# Designing a nanobody against acyl carrier protein

The target is an acyl carrier protein, a small protein that shuttles growing acyl chains between enzymes.

Target sequence: MTGTDGATTGALQDALAEVLNKDLPDLTPTTRLFGDLGLDSTSVIELLMALEDRLGLVIDPDELTPEAFETVGALTGYLDACRPGHEPAR

Starting nanobody: QVQLQESGGGLVQPGGSLRLSCAASGFTSDDYYDNWVRQAPGEGREWVSSISYDGGTTYYADSVKGRFTIARDNVKNTLYLLMDSLKSDDTAVYYCARLDLDLLRRGKAFLSWGQGTQVTVSS

Predicted starting complex, target first:
């Protein structure tokens, strides 16, 4: 039930449901990962590894900023930037 | 920043045991989680286990629960993974990783990774 950019959002919703071991509502860009969904900091690496697997990407810890973890929208934007064929690197 | 170095990998037969170590050096905070992550040949990375900085809370993936034990020695600033009852499916490069919550709150790079150590379980 996601739009054209829904592959990343869908993968994020599935990874969060897996890591949190619960059903989640449909996510919005303003949904807070820690405050609204109850993501525990102990699960951050588990979440990142699930996302790598579902999206076929490798997350670079030097590029991952805390701002990326504020909301679903922020994390989706970061993950989209990590995907092959996304905006050209300089 | 913290530097992490794994050791203790090797070749072992099914049912055997190994102890991995991860030495931490450089700056470290008092609020972090240390983790083991592994990568089997041709596969993505899989989270294995986590431990709080004070050793009071531990977490395990279902695939290793009951067989692996994560521990810390805070005097040596060293993380351990004690692996028992090893199976061929445990063959992987094992990485330690630190998630530093103080750096996260400060808006800084908060994940550090080691270089990995190879564990091979084969008869």

The site combines a largely helical stretch of the target, including S41, T42, V44, I45 and M49, with a neighbouring patch from P61 to F69. Numbering is sequential along each chain and follows no antibody scheme. All structures and binding outcomes here are computed, not measured.

Each trial makes replacements in the template, the best nanobody so far, and is compared with it.

## Trial 1

Is predicted binding lower or higher after D54->S + K108->G?

Lower. In the template, CDR2 residue D54 has no lasting contact, and CDR3 residue K108 only grazes target P66. The variant cannot be placed reliably on the target. These sparse contacts do not explain the loss, and neither replacement can be singled out.

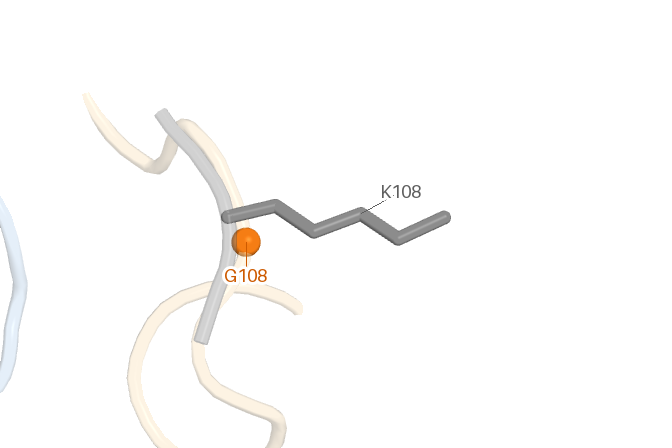
K108->G, with no target residue near enough to draw; close-ups show old side chains in gray, new ones in orange and target residues in blue. In every panel, a dashed line is a polar contact in that particular model; a bond that most other predictions lack is treated as absent in the text.

## Trial 2

What is the modelled binding outcome of G107->F?

A reduction. G107 in CDR3 just brushes target P66, and with phenylalanine there the binding arrangement becomes uncertain. The rigid ring may be hard to accommodate in this part of the loop.

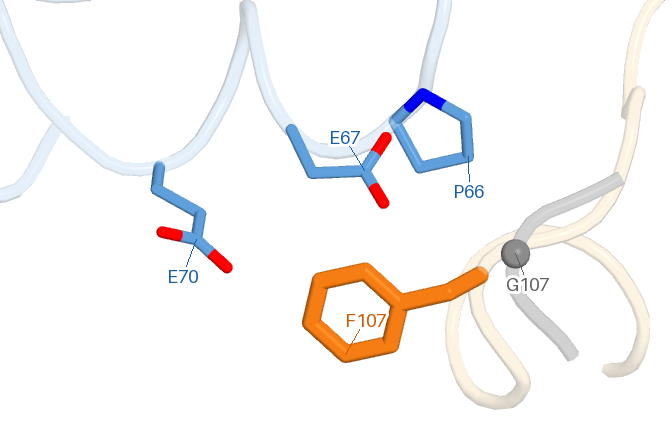
G107->F beside target P66, E67 and E70.

## Trial 3

Does N35->F + L99->Y push the expected affinity up or down?

Down. N35 in CDR1 rests against target I45, while L99 in CDR3 meets V44 and I45. No dependable complex emerges for the variant. Two aromatic rings may crowd the same patch of helix, although their effects are not separated.

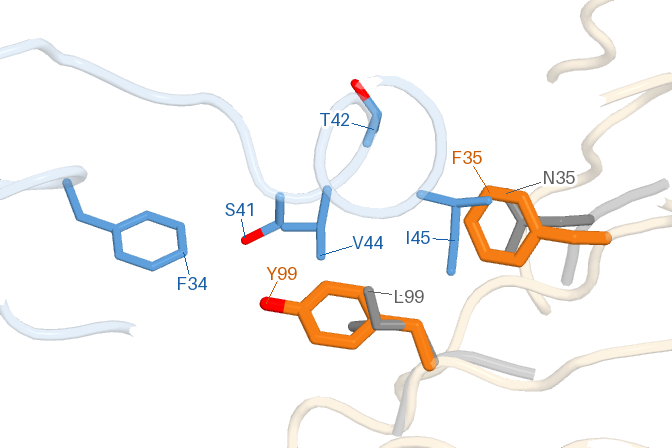
N35->F + L99->Y with target F34, S41, T42, V44 and I45.

## Trial 4

Does Y32->F make the nanobody a weaker predicted binder?

No, binding is about the same. Neither ring at this CDR1 position keeps in contact with the target, so the tyrosine hydroxyl appears to matter little. The template retains Y32.

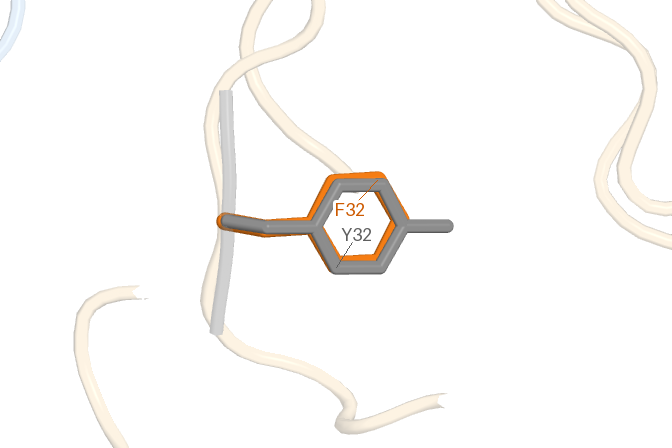
Y32->F, with no target residue near enough to draw.

## Trial 5

Is computed binding increased, decreased or unchanged by L104->Q?

Greatly decreased. L104 in CDR3 lies against target P66, and the glutamine variant finds no convincing fit. A polar amide is probably a poor substitute for leucine against proline's hydrocarbon ring.

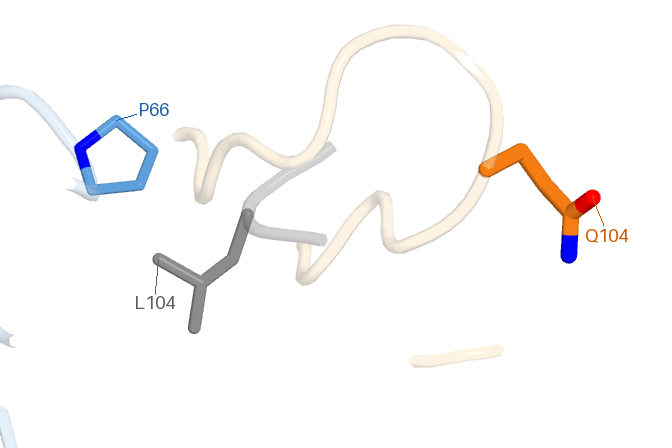
L104->Q near target P66, with the variant laid onto the earlier design's pose.

## Trial 6

Which is predicted to bind more tightly, the L104->Y variant or the template?

The variant, which becomes the new template. Y104 keeps the contact with target P66 and also reaches F34. Its longer, aromatic side chain plausibly spans these two nonpolar residues better than leucine can.

Elsewhere, binder Y33 gains target S41, binder W47 gains M49, and binder S50 forms a hydrogen bond to the backbone of T42. Some of the benefit may therefore come from a better seating of the whole nanobody.

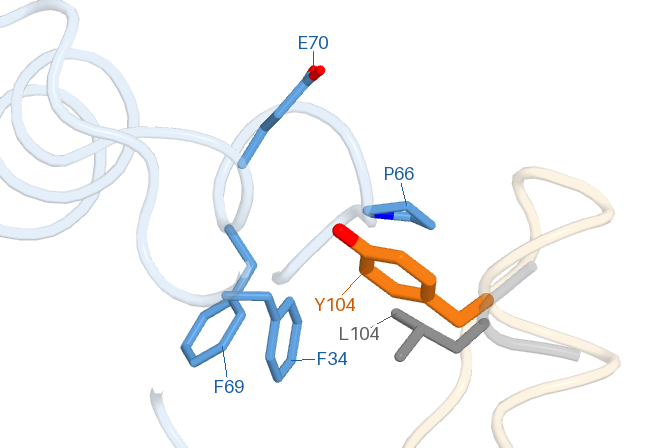
L104->Y with target F34, P66, F69 and E70.

## Trial 7

Is modelled binding lower or higher after L111->D?

Much lower. L111 in CDR3 sits against target P61, and with aspartate the complex is no longer well defined. Burying a charge against a nonpolar surface means giving up water with little in return, a likely cause of the loss.

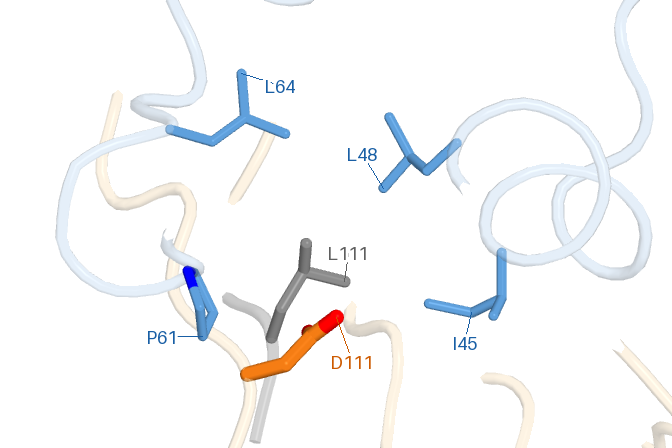
L111->D near target I45, L48, P61 and L64, with the variant laid onto the earlier design's pose.

## Trial 8

What does G107->L do to predicted binding?

There is no meaningful shift, so G107 stays. Glycine's faint contact with target P66 gives way to a leucine with no steady partner, and binder Y104 loses target F34. Position 107 can evidently hold a side chain, although phenylalanine fares worse on the earlier template. The F34 contact alone may not account for the value of Y104.

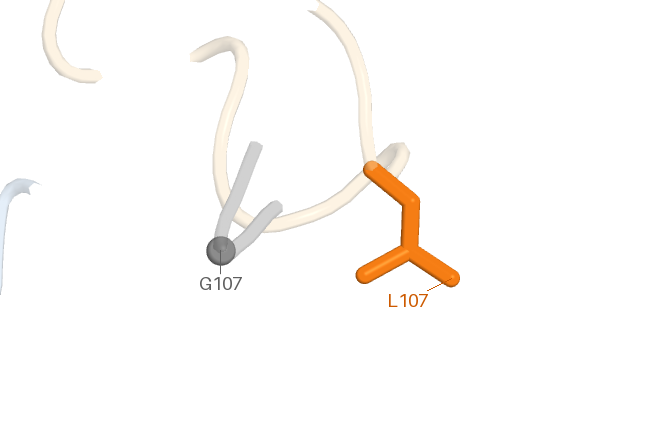
G107->L, with the old binder laid onto the new pose and no target residue near enough to draw.

## Trial 9

Would you expect Y104->L + A109->Q to move affinity up or down?

Down, in the prediction. Binder A109 only skims target P61, whereas Q109 makes a hydrogen bond to target D62. However, L104 keeps P66 but loses F34, and the contacts gained elsewhere in trial 6 disappear. Undoing the tyrosine probably drives the decline, and the new hydrogen bond does not rescue the pair.

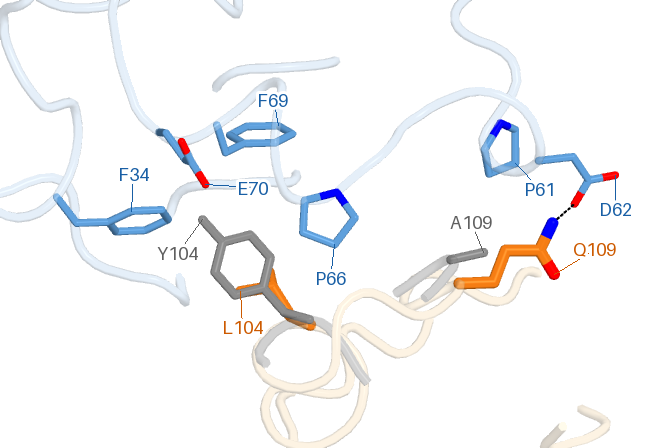
Y104->L + A109->Q with target residues including F34, P61, D62 and P66.

## Trial 10

Does A109->W weaken modelled binding?

Yes, severely. The small CDR3 alanine lies at the edge of target P61, and the tryptophan variant has no trustworthy placement. Since glutamine can be accommodated here, the trouble may be the breadth and rigidity of the indole ring.

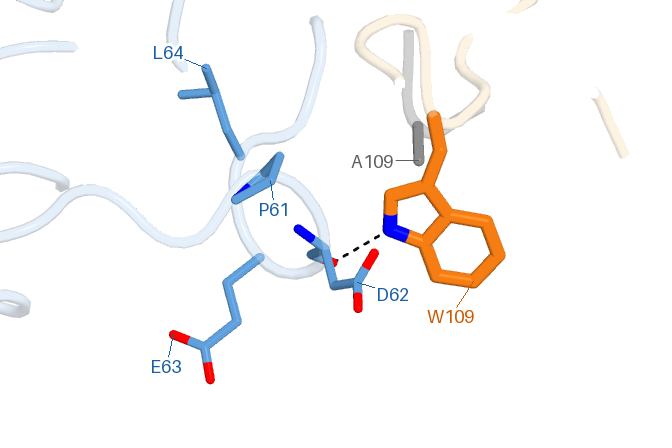
A109->W beside target P61, D62, E63 and L64.

## Trial 11

Does N35->I leave predicted binding increased, decreased or unchanged?

Sharply decreased. Binder N35 touches target I45, yet the more hydrophobic isoleucine yields no reliable complex. Its branched shape may fit badly, or asparagine's polar group may support the nanobody's own structure. A nonpolar neighbour does not always call for a nonpolar replacement.

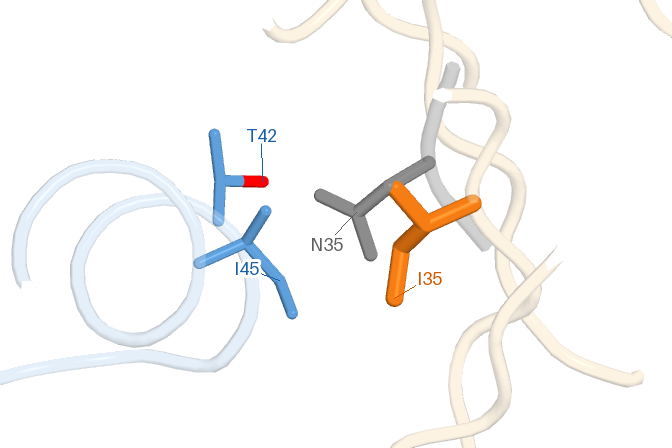
N35->I beside target T42 and I45.

## Trial 12

Which has the tighter computed binding, the Y104->V variant or the template?

The template, by a wide margin. Binder Y104 spans target F34 and P66, while valine leaves the docking uncertain. Valine is nonpolar but short, so together with the glutamine and leucine results this suggests that the position needs both reach and a hydrophobic surface.

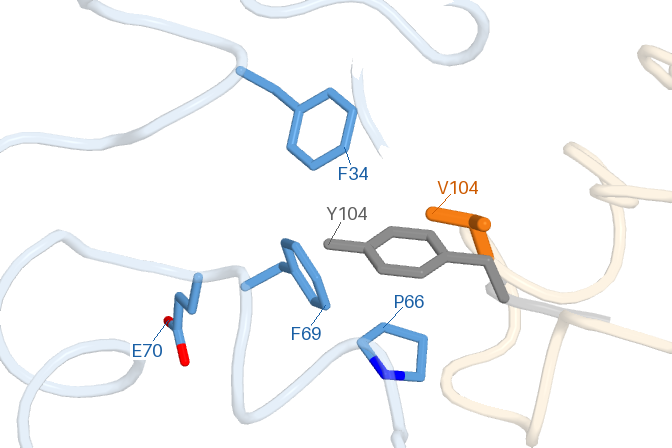
Y104->V with target F34, P66, F69 and E70.

## Trial 13

Is expected binding lower or higher after L111->P?

Far lower. Binder L111 contacts target P61, and no clear binding mode survives its replacement. Proline has less reach and restricts the backbone, so it may distort CDR3. Avoiding a charge here is apparently not enough.

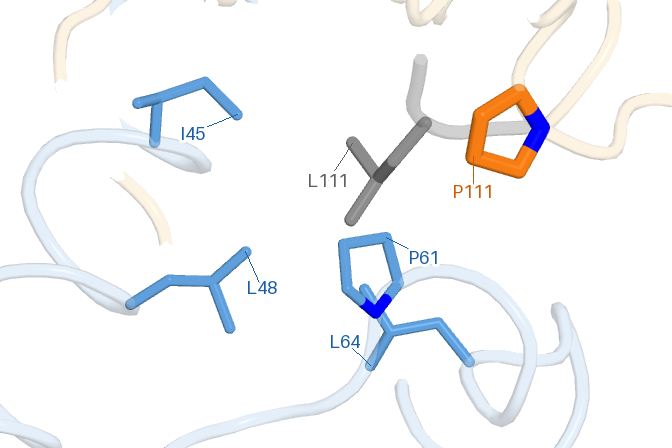
L111->P with target I45, L48, P61 and L64.

## Trial 14

What is the predicted outcome of Y33->L + F110->D?

A large reduction in binding. Y33 in CDR1 meets target S41 and T42, while F110 in CDR3 nestles among L64, T65, P66 and F69. The variant cannot be positioned with any certainty. Swapping a ring for a charge in that mostly nonpolar patch is the likelier cause, but neither replacement is tested alone.

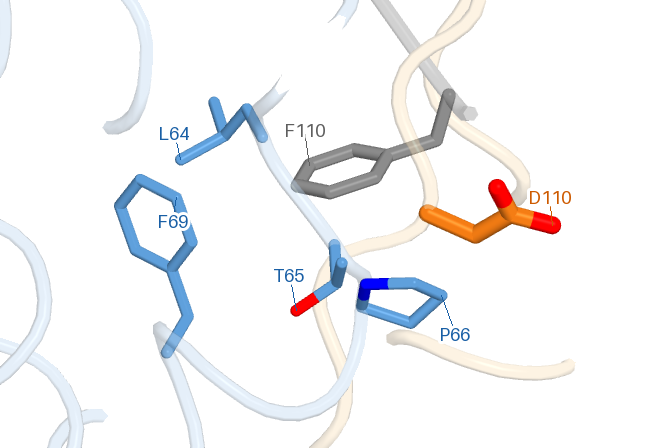
F110->D with target L64, T65, P66 and F69.

## Trial 15

Does K108->S push the computed affinity up or down?

Neither direction, it seems, and K108 stays. Both side chains make only glancing contact with target P66. The lysine's charge looks dispensable, which hints that the loss in trial 1 comes from glycine's flexibility, from D54->S, or from both.

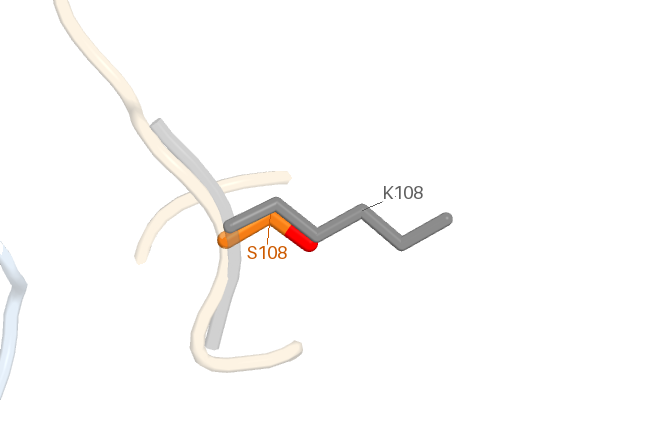
K108->S, with no target residue near enough to draw.

## Trial 16

Does Y33->I make the nanobody a weaker predicted binder?

No, a stronger one, and I33 joins Y104 in the template. Isoleucine touches the same target residues as tyrosine, S41 and T42. A compact aliphatic side chain may fit this end of the helix better, but the unchanged contacts do not establish a reason.

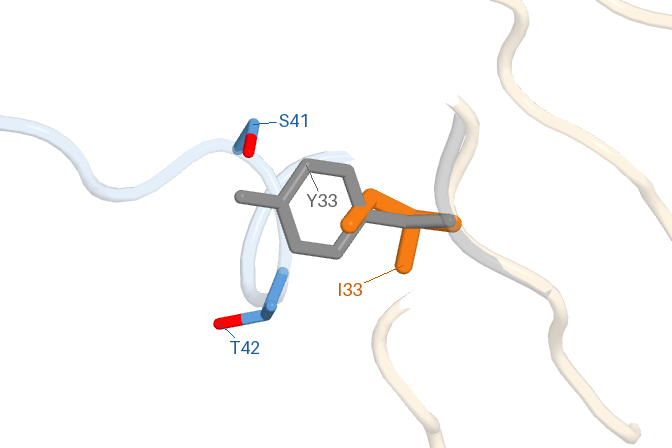
Y33->I beside target S41 and T42.

## Trial 17

Is modelled binding increased, decreased or unchanged by Y32->I + T57->S?

Increased, and both replacements are kept. Neither position 32 in CDR1 nor 57 in CDR2 holds a steady target contact, before or after. Elsewhere, binder Y104 gains target F69, and target I45 trades binder L111 for W113. This suggests an indirect adjustment of the interface, which cannot be credited to either replacement alone.

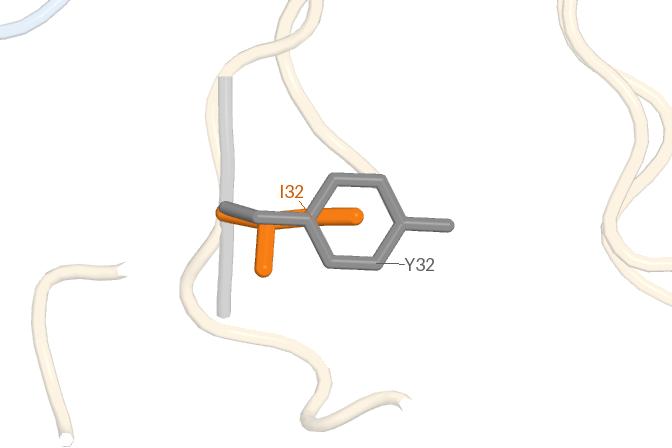
Y32->I, with no target residue near enough to draw.

## The resulting design

The best design carries Y32->I + Y33->I + T57->S + L104->Y. It is predicted to bind far better than the starting nanobody, and its interface is modelled with confidence.

Final sequence: QVQLQESGGGLVQPGGSLRLSCAASGFTSDDIIDNWVRQAPGEGREWVSSISYDGGSTYYADSVKGRFTIARDNVKNTLYLLMDSLKSDDTAVYYCARLDLDLYRRGKAFLSWGQGTQVTVSS

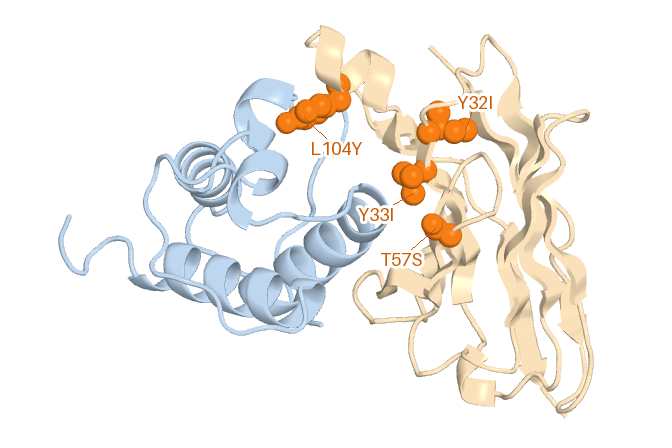
The whole final complex, with the target in pale blue, the binder in pale orange and side chains that differ from the start as orange spheres.

## What this target wants from a binder

The predictions favor a largely hydrophobic CDR3 face. Tyrosine is the best residue tried at binder position 104, where it reaches target F34, P66 and F69. The ring of binder F110 covers the patch around L64 and P66, and leucines 99, 101 and 111 meet target V44, S41 and P61 respectively.

Along the target helix, the predictions favor isoleucine at binder position 33, against S41 and T42, and the original asparagine at 35, against I45. Binder S50 and Y59 also engage T42. Framework V37, W47 and W113 together cover target I45 and M49, while binder R45 forms a salt bridge with E52 and a hydrogen bond to the backbone of I59. These CDR2 and framework contacts are untested by replacement.

The predictions argue against glutamine or a short side chain at binder position 104, aspartate or proline at 111, large rings at 107 or 109, and hydrophobic replacements at 35. A charge at 110 is probably also best avoided, though that evidence comes from a paired replacement.